# Shaping a minibinder against a TACK group DNA-binding protein

The target is a DNA-binding protein from the TACK group, possibly a single domain of it.

Target sequence: MELPREWLERARVFLKDASRHLREGVYWLSCFDSHQAVEFYLKAFSIALTGMYPFSHDLVELLGFLEDAGVKVPKKLYVYADALTPHYTLSRYPGRKHLKYSKELAKRCLKYAKKIIEWVEKEASKKS

Starting minibinder: NRQREEAQAFATKAYLAFLDVQEELAENANRAERRELFRLYKEFYAGLDRILAENPGDAERAKREISALLERYREEQRKLKKRIEARIARRLQ

All structures and effects on binding described here come from computation, and none has been measured.

## Variant 1: Q8A

Gln8, in the binder's first helix, hydrogen bonds to the backbone of target Lys97 and rests against Lys100, both in a loop. The swap to alanine is predicted to be neutral. The Lys97 bond goes, as does binder Asp49's contact with target His98, but Ala8 still meets Lys100 and bonds to it backbone to backbone. The glutamine side chain appears dispensable.

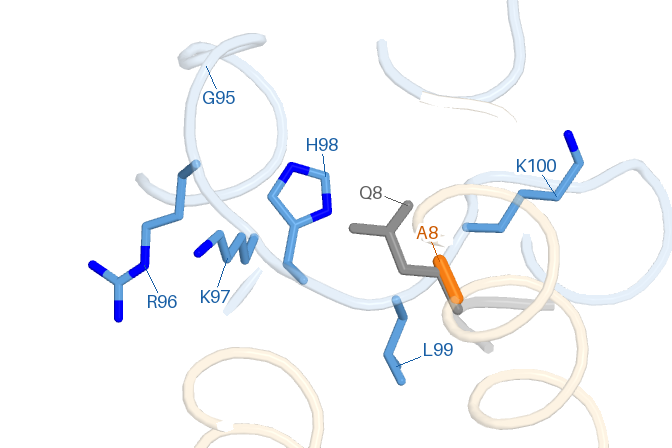
Q8A beside target Lys97 and Lys100, with the old side chain in gray, the new one in orange and target residues in blue. Throughout, dashed lines are the polar contacts of just the one model drawn; only those that persist from model to model count as bonds in the text.

## Variant 2: L19Q

Binder Leu19, in the first helix, lies against target Ala83. With glutamine here, predicted affinity is far lower. Gln19 trades that nonpolar contact for a hydrogen bond to target Tyr112, and binder Tyr41 loses its bond to the backbone of target Asp82. These changes do not clearly explain so large a drop.

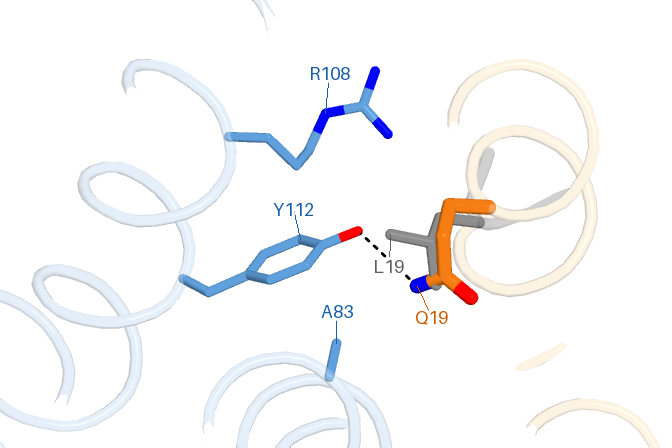
L19Q with target Ala83, Arg108 and Tyr112.

## Variant 3: T12D

Thr12 of the binder's first helix hydrogen bonds to the backbone of target Lys100 and touches Leu105. Aspartate is predicted to be strongly deleterious. The complex cannot be modelled reliably, so the new contacts are unknown. Plausibly, a charge is costly in a spot that suits threonine's hydroxyl and methyl groups.

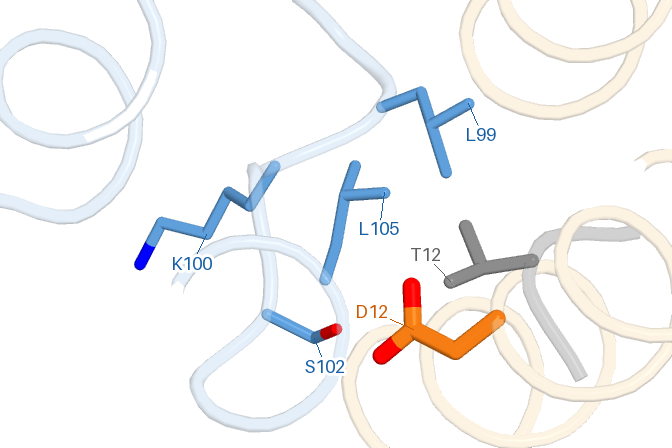
T12D with target Lys100 and Leu105.

## Variant 4: E23I

Binder Glu23, also in the first helix, forms salt bridges with target Arg108 and Lys111, hydrogen bonds to Tyr112 and leans on Tyr80. The isoleucine variant ranks far lower. Ile23 reaches target Lys76, Val79, Tyr80 and Tyr112 but makes no polar bonds. Nonpolar contact probably cannot replace a carboxylate beside this basic patch.

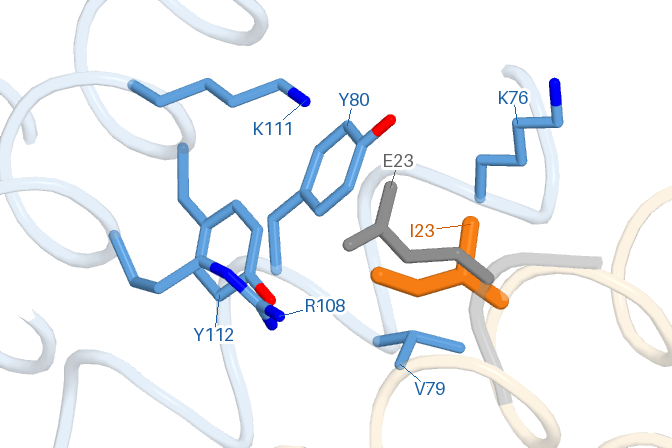
E23I among target Tyr80, Arg108, Lys111 and Tyr112.

## Variant 5: E27D

Further along that helix, binder Glu27 pairs with target Lys76. Shortening it to aspartate leaves predicted affinity about the same. The salt bridge survives, likely because the flexible lysine can reach either acid.

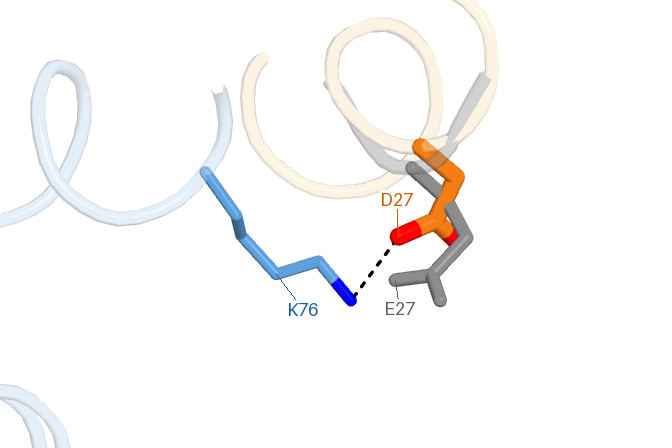
E27D beside target Lys76.

## Variant 6: R34Y

Arg34, in the binder's second helix, lies along target Lys75 and Tyr78. Tyrosine is predicted to stabilize the complex, and this variant becomes the best design so far. Tyr34 keeps both contacts, adds target Val79 and hydrogen bonds to Asp82, while binder Ala26 and Arg31 gain contact with target Val79 and Lys75, respectively. In this background, the ring and its hydroxyl seem to fit the target helix more fully.

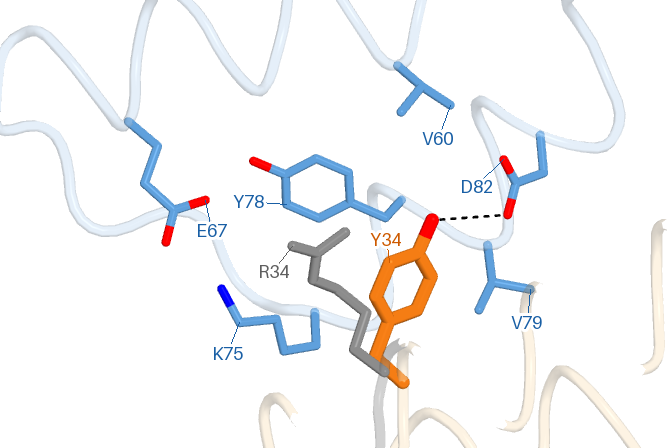
R34Y with target Lys75, Tyr78, Val79 and Asp82.

## Variant 7: L19Q

Binder Leu19, still against target Ala83, is swapped for glutamine again, now with Tyr34 present. This time the swap is predicted to be neutral. Gln19 again bonds to target Tyr112, but binder Tyr41 keeps its hydrogen bond and binder Leu16 gains a backbone bond to target Arg108. The cost of a swap apparently depends on the rest of the design. Leu19 stays.

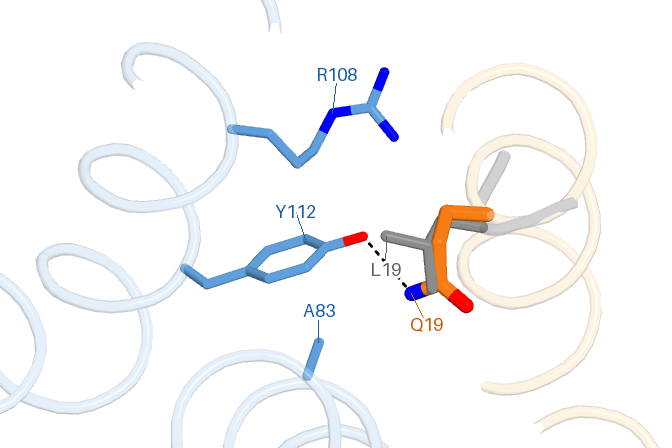
L19Q in the Tyr34 design, with target Ala83, Arg108 and Tyr112.

## Variant 8: Y15L

Tyr15, in the binder's first helix, covers target Leu99 and Leu105. With leucine, the design ranks lower. Leu15 only grazes that pair, and binder Tyr34 and Tyr41 lose their hydrogen bonds to target Asp82, although binder Lys42 gains a salt bridge there. The larger ring is probably needed to reach this nonpolar patch.

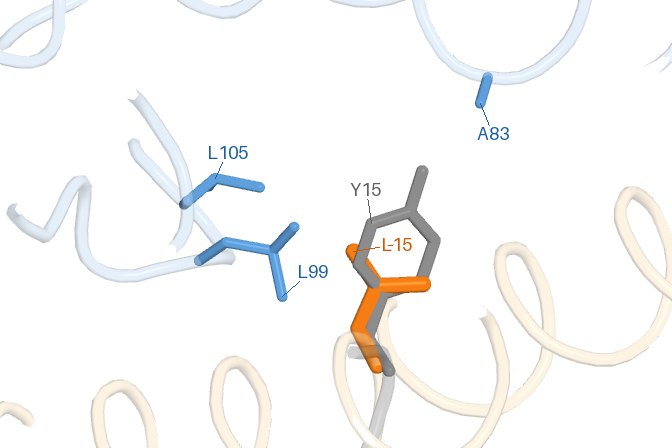
Y15L facing target Leu99 and Leu105.

## Variant 9: E5D

Glu5, near the binder's N-terminus, only brushes target Lys100. Aspartate makes no appreciable difference to predicted affinity. Asp5 is just as peripheral, which likely explains the tolerance. Binder Tyr41 loses its bond to the backbone of target Asp82 without evident cost.

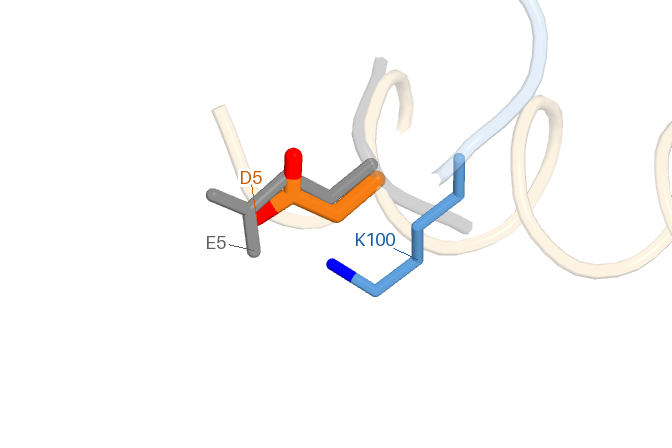
E5D near target Lys100.

## Variant 10: L16V

From the first helix, binder Leu16 nestles against target Glu104, Leu105 and Arg108. Valine is predicted to destabilize the complex severely. Val16 retains only Glu104, suggesting that it is too short to reach the neighbouring leucine and the arginine's stem.

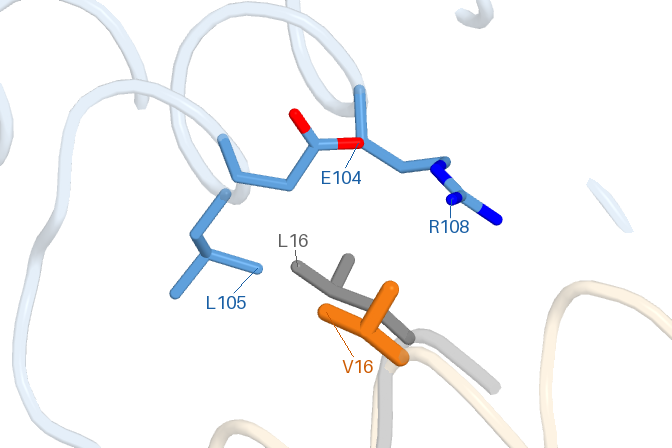
L16V with target Glu104, Leu105 and Arg108.

## Variant 11: Y34F

Binder Tyr34 touches target Lys75, Tyr78 and Val79 and hydrogen bonds to Asp82. Predicted affinity is lower with phenylalanine. Lacking the hydroxyl, the ring loses that bond and shifts from Tyr78 toward Lys76, while binder Leu19 and Tyr41 lose interactions with target Ala83 and Asp82, respectively. The hydroxyl may help to position the ring.

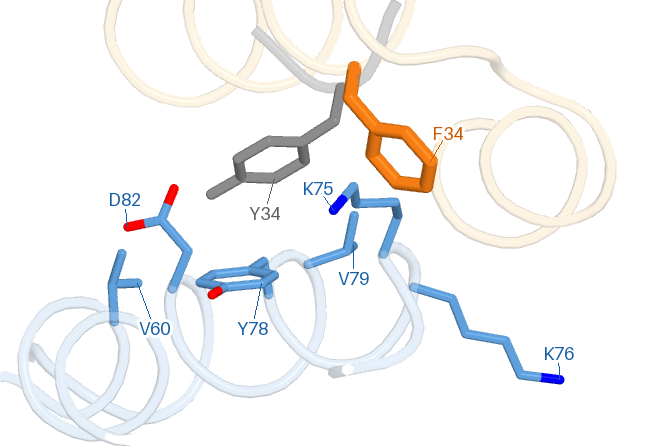
Y34F with target Lys75, Lys76, Tyr78, Val79 and Asp82.

## Variant 12: Y34K

The same binder tyrosine, spanning target Lys75, Tyr78, Val79 and Asp82, now becomes lysine. This variant ranks far below the best design so far. Lys34 keeps only Lys75 and Tyr78, and binder Arg31 loses touch with Lys75. Reduced coverage and a compact positive charge near a target lysine may both contribute.

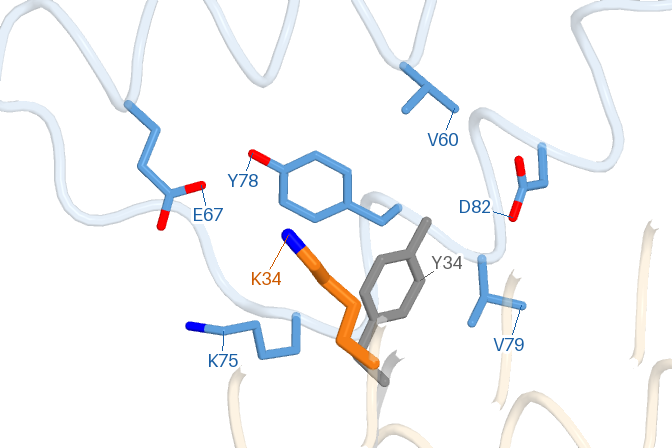
Y34K with target Lys75, Tyr78, Val79 and Asp82.

## Variant 13: F38H

Phe38, in the binder's second helix, sits against target Asp82. Histidine is predicted to be beneficial and joins Tyr34 in the best design so far. His38 keeps the contact and adds a hydrogen bond to Asp82, while binder Tyr45 meets target Pro86. A ring that can donate a hydrogen bond likely suits a carboxylate better than a nonpolar ring does.

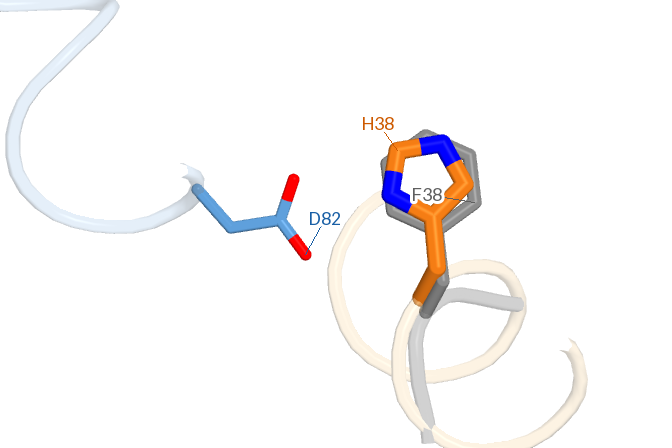
F38H beside target Asp82.

## Variant 14: Q8E

Binder Gln8, which bonds to the target backbone at Lys97 and Lys100, is swapped for glutamate. The ranking hardly moves. Glu8 gives up the Lys97 bond, keeps its hold on Lys100 and touches target His98. As with alanine, the side chain seems to matter little. Binder Tyr34 also loses its bond to target Asp82, so that bond may be expendable with His38 present.

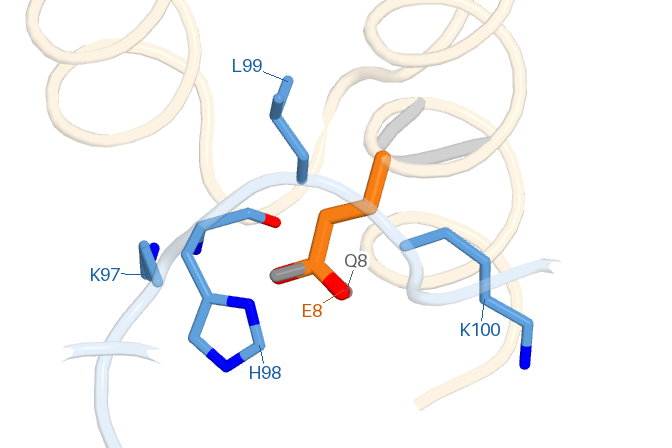
Q8E with target Lys97, His98 and Lys100.

## Variant 15: D49E

Asp49, in the binder's second helix, touches His98 in the target loop. Lengthening it to glutamate is predicted to be neutral. Glu49 keeps the contact, suggesting room for either acid. Binder Tyr34 loses its bond to target Asp82 and binder Tyr45 leaves target Leu90, with no apparent penalty.

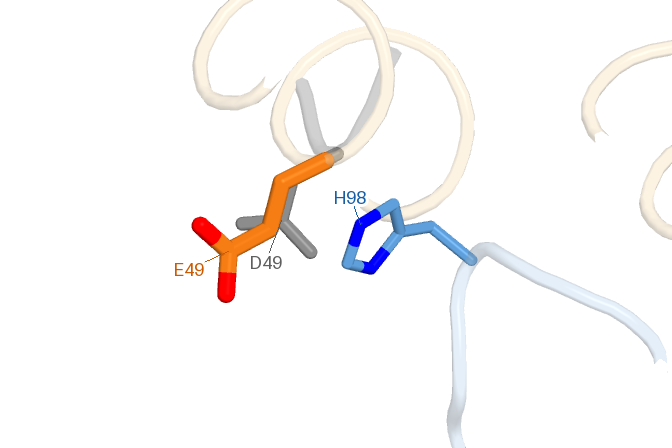
D49E beside target His98.

## Variant 16: L16V

Binder Leu16, against target Glu104, Leu105 and Arg108, is again swapped for valine, now with His38 present. Predicted affinity is lower, though less drastically than before. Val16 once more reaches only Glu104, while binder Arg4 and Gln8 form new contacts with the target loop. The same loss in both backgrounds points to a need for leucine's length.

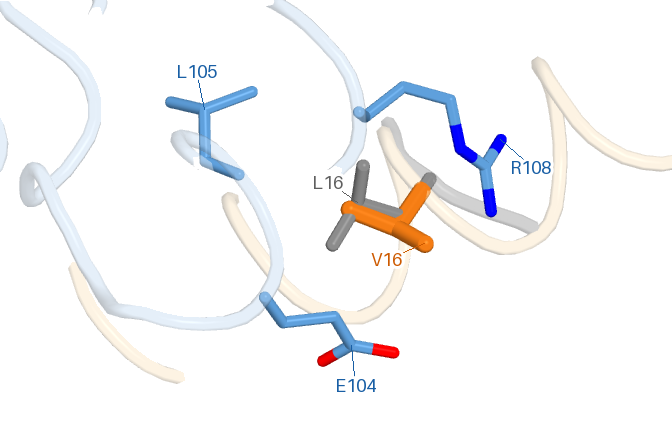
L16V in the His38 design, with target Glu104, Leu105 and Arg108.

## Variant 17: A26G

Ala26, in the binder's first helix, rests against target Lys76 and Val79. The glycine variant ranks higher and becomes the best design so far. Gly26 has only faint contact with the target, while binder Tyr34 now presses against target Asp82 as well as bonding to it. Glycine usually costs helix stability, but removing the methyl group may let the surfaces settle closer. The contacts give only modest support for that explanation.

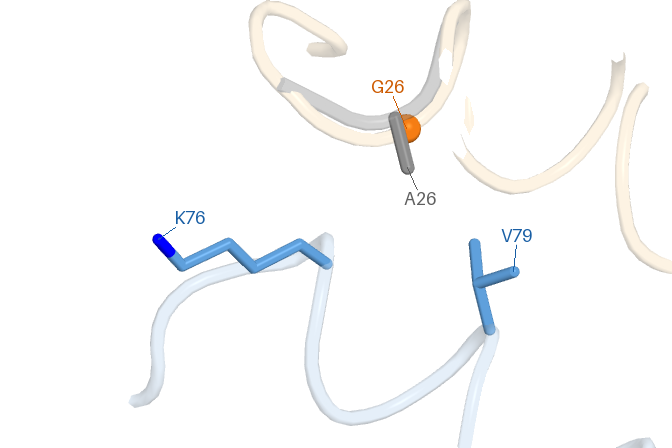
A26G facing target Lys76 and Val79.

## Variant 18: A53Y

Ala53, in the binder's second helix, makes no consistent contact with the target. Predicted affinity is essentially unchanged with tyrosine. Tyr53 finds no lasting partner either, so the position probably lies outside the interface.

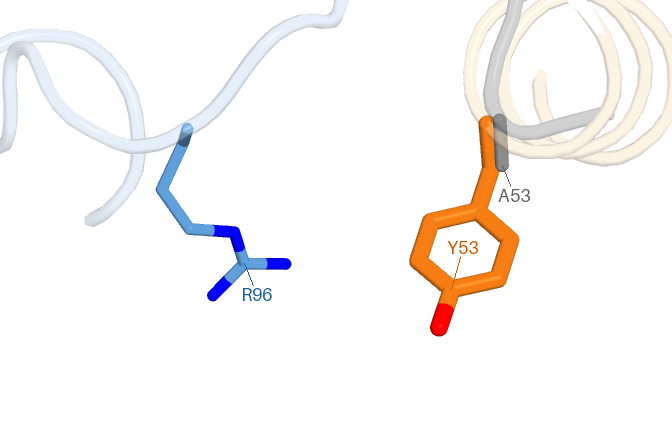
A53Y shown with target Arg96.

## Variant 19: Y34R

Binder Tyr34, touching target Lys75, Tyr78, Val79 and Asp82, reverts to arginine. The swap is predicted to be neutral, and Tyr34 is retained. Arg34 meets only Lys75 and Tyr78, while binder Arg31 moves off Lys75, relieving a close approach of like charges. That relief, or the presence of His38 and Gly26, may offset the lost contacts. The contacts do not explain why arginine is tolerated when lysine, in an earlier background, is not.

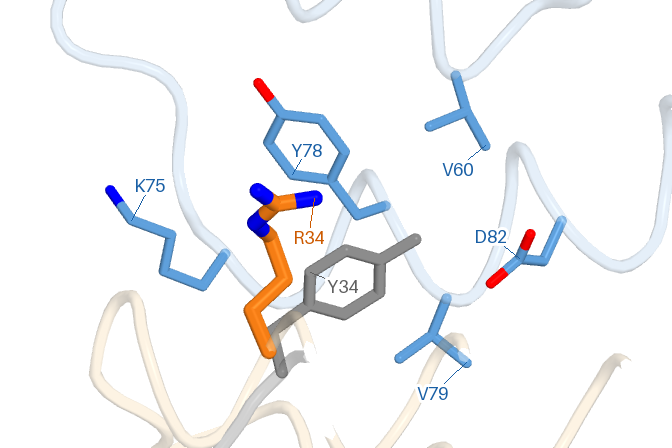
Y34R with target Lys75, Tyr78, Val79 and Asp82.

## The resulting design

The overall best design carries A26G, R34Y and F38H. It ranks far higher than the starting minibinder, and its interface is modelled with confidence.

Final sequence: NRQREEAQAFATKAYLAFLDVQEELGENANRAEYRELHRLYKEFYAGLDRILAENPGDAERAKREISALLERYREEQRKLKKRIEARIARRLQ

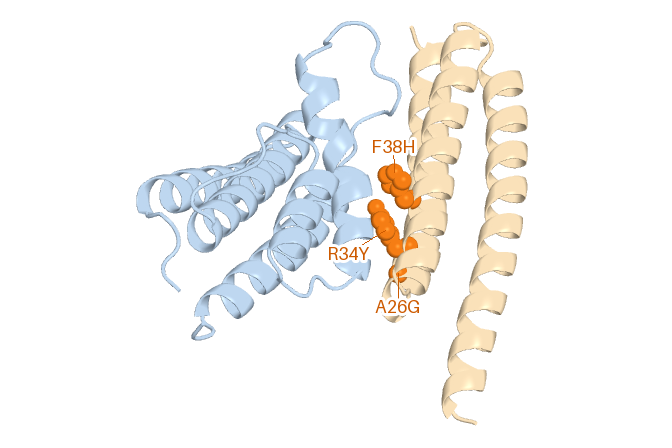
The final complex, with the target in pale blue, the binder in pale orange and the side chains that differ from the start as orange spheres.

## What the predictions favor

On the binder's first helix, the predictions favor a close fit around target Leu105: threonine at position 12 to bond to the loop backbone, a large ring at 15, and leucine's reach at 16. They favor glutamate at 23, facing the basic patch of target Arg108 and Lys111 and bonding to Tyr112. Binder Asp20 also pairs with target Arg108, though it is untested. Glycine is preferred to alanine at 26, and leucine is the safer choice at 19, where glutamine's effect depends on the background.

On the second helix, the predictions favor rings that can hydrogen bond to target Asp82: histidine at 38 and tyrosine at 34, although arginine matches the latter once His38 and Gly26 are present. Binder positions 5, 8, 27, 49 and 53 tolerate the swaps tried, with no predicted gain.

The changes to avoid are aspartate at 12, smaller side chains at 15 or 16, a nonpolar replacement for the acid at 23, and phenylalanine or lysine at 34.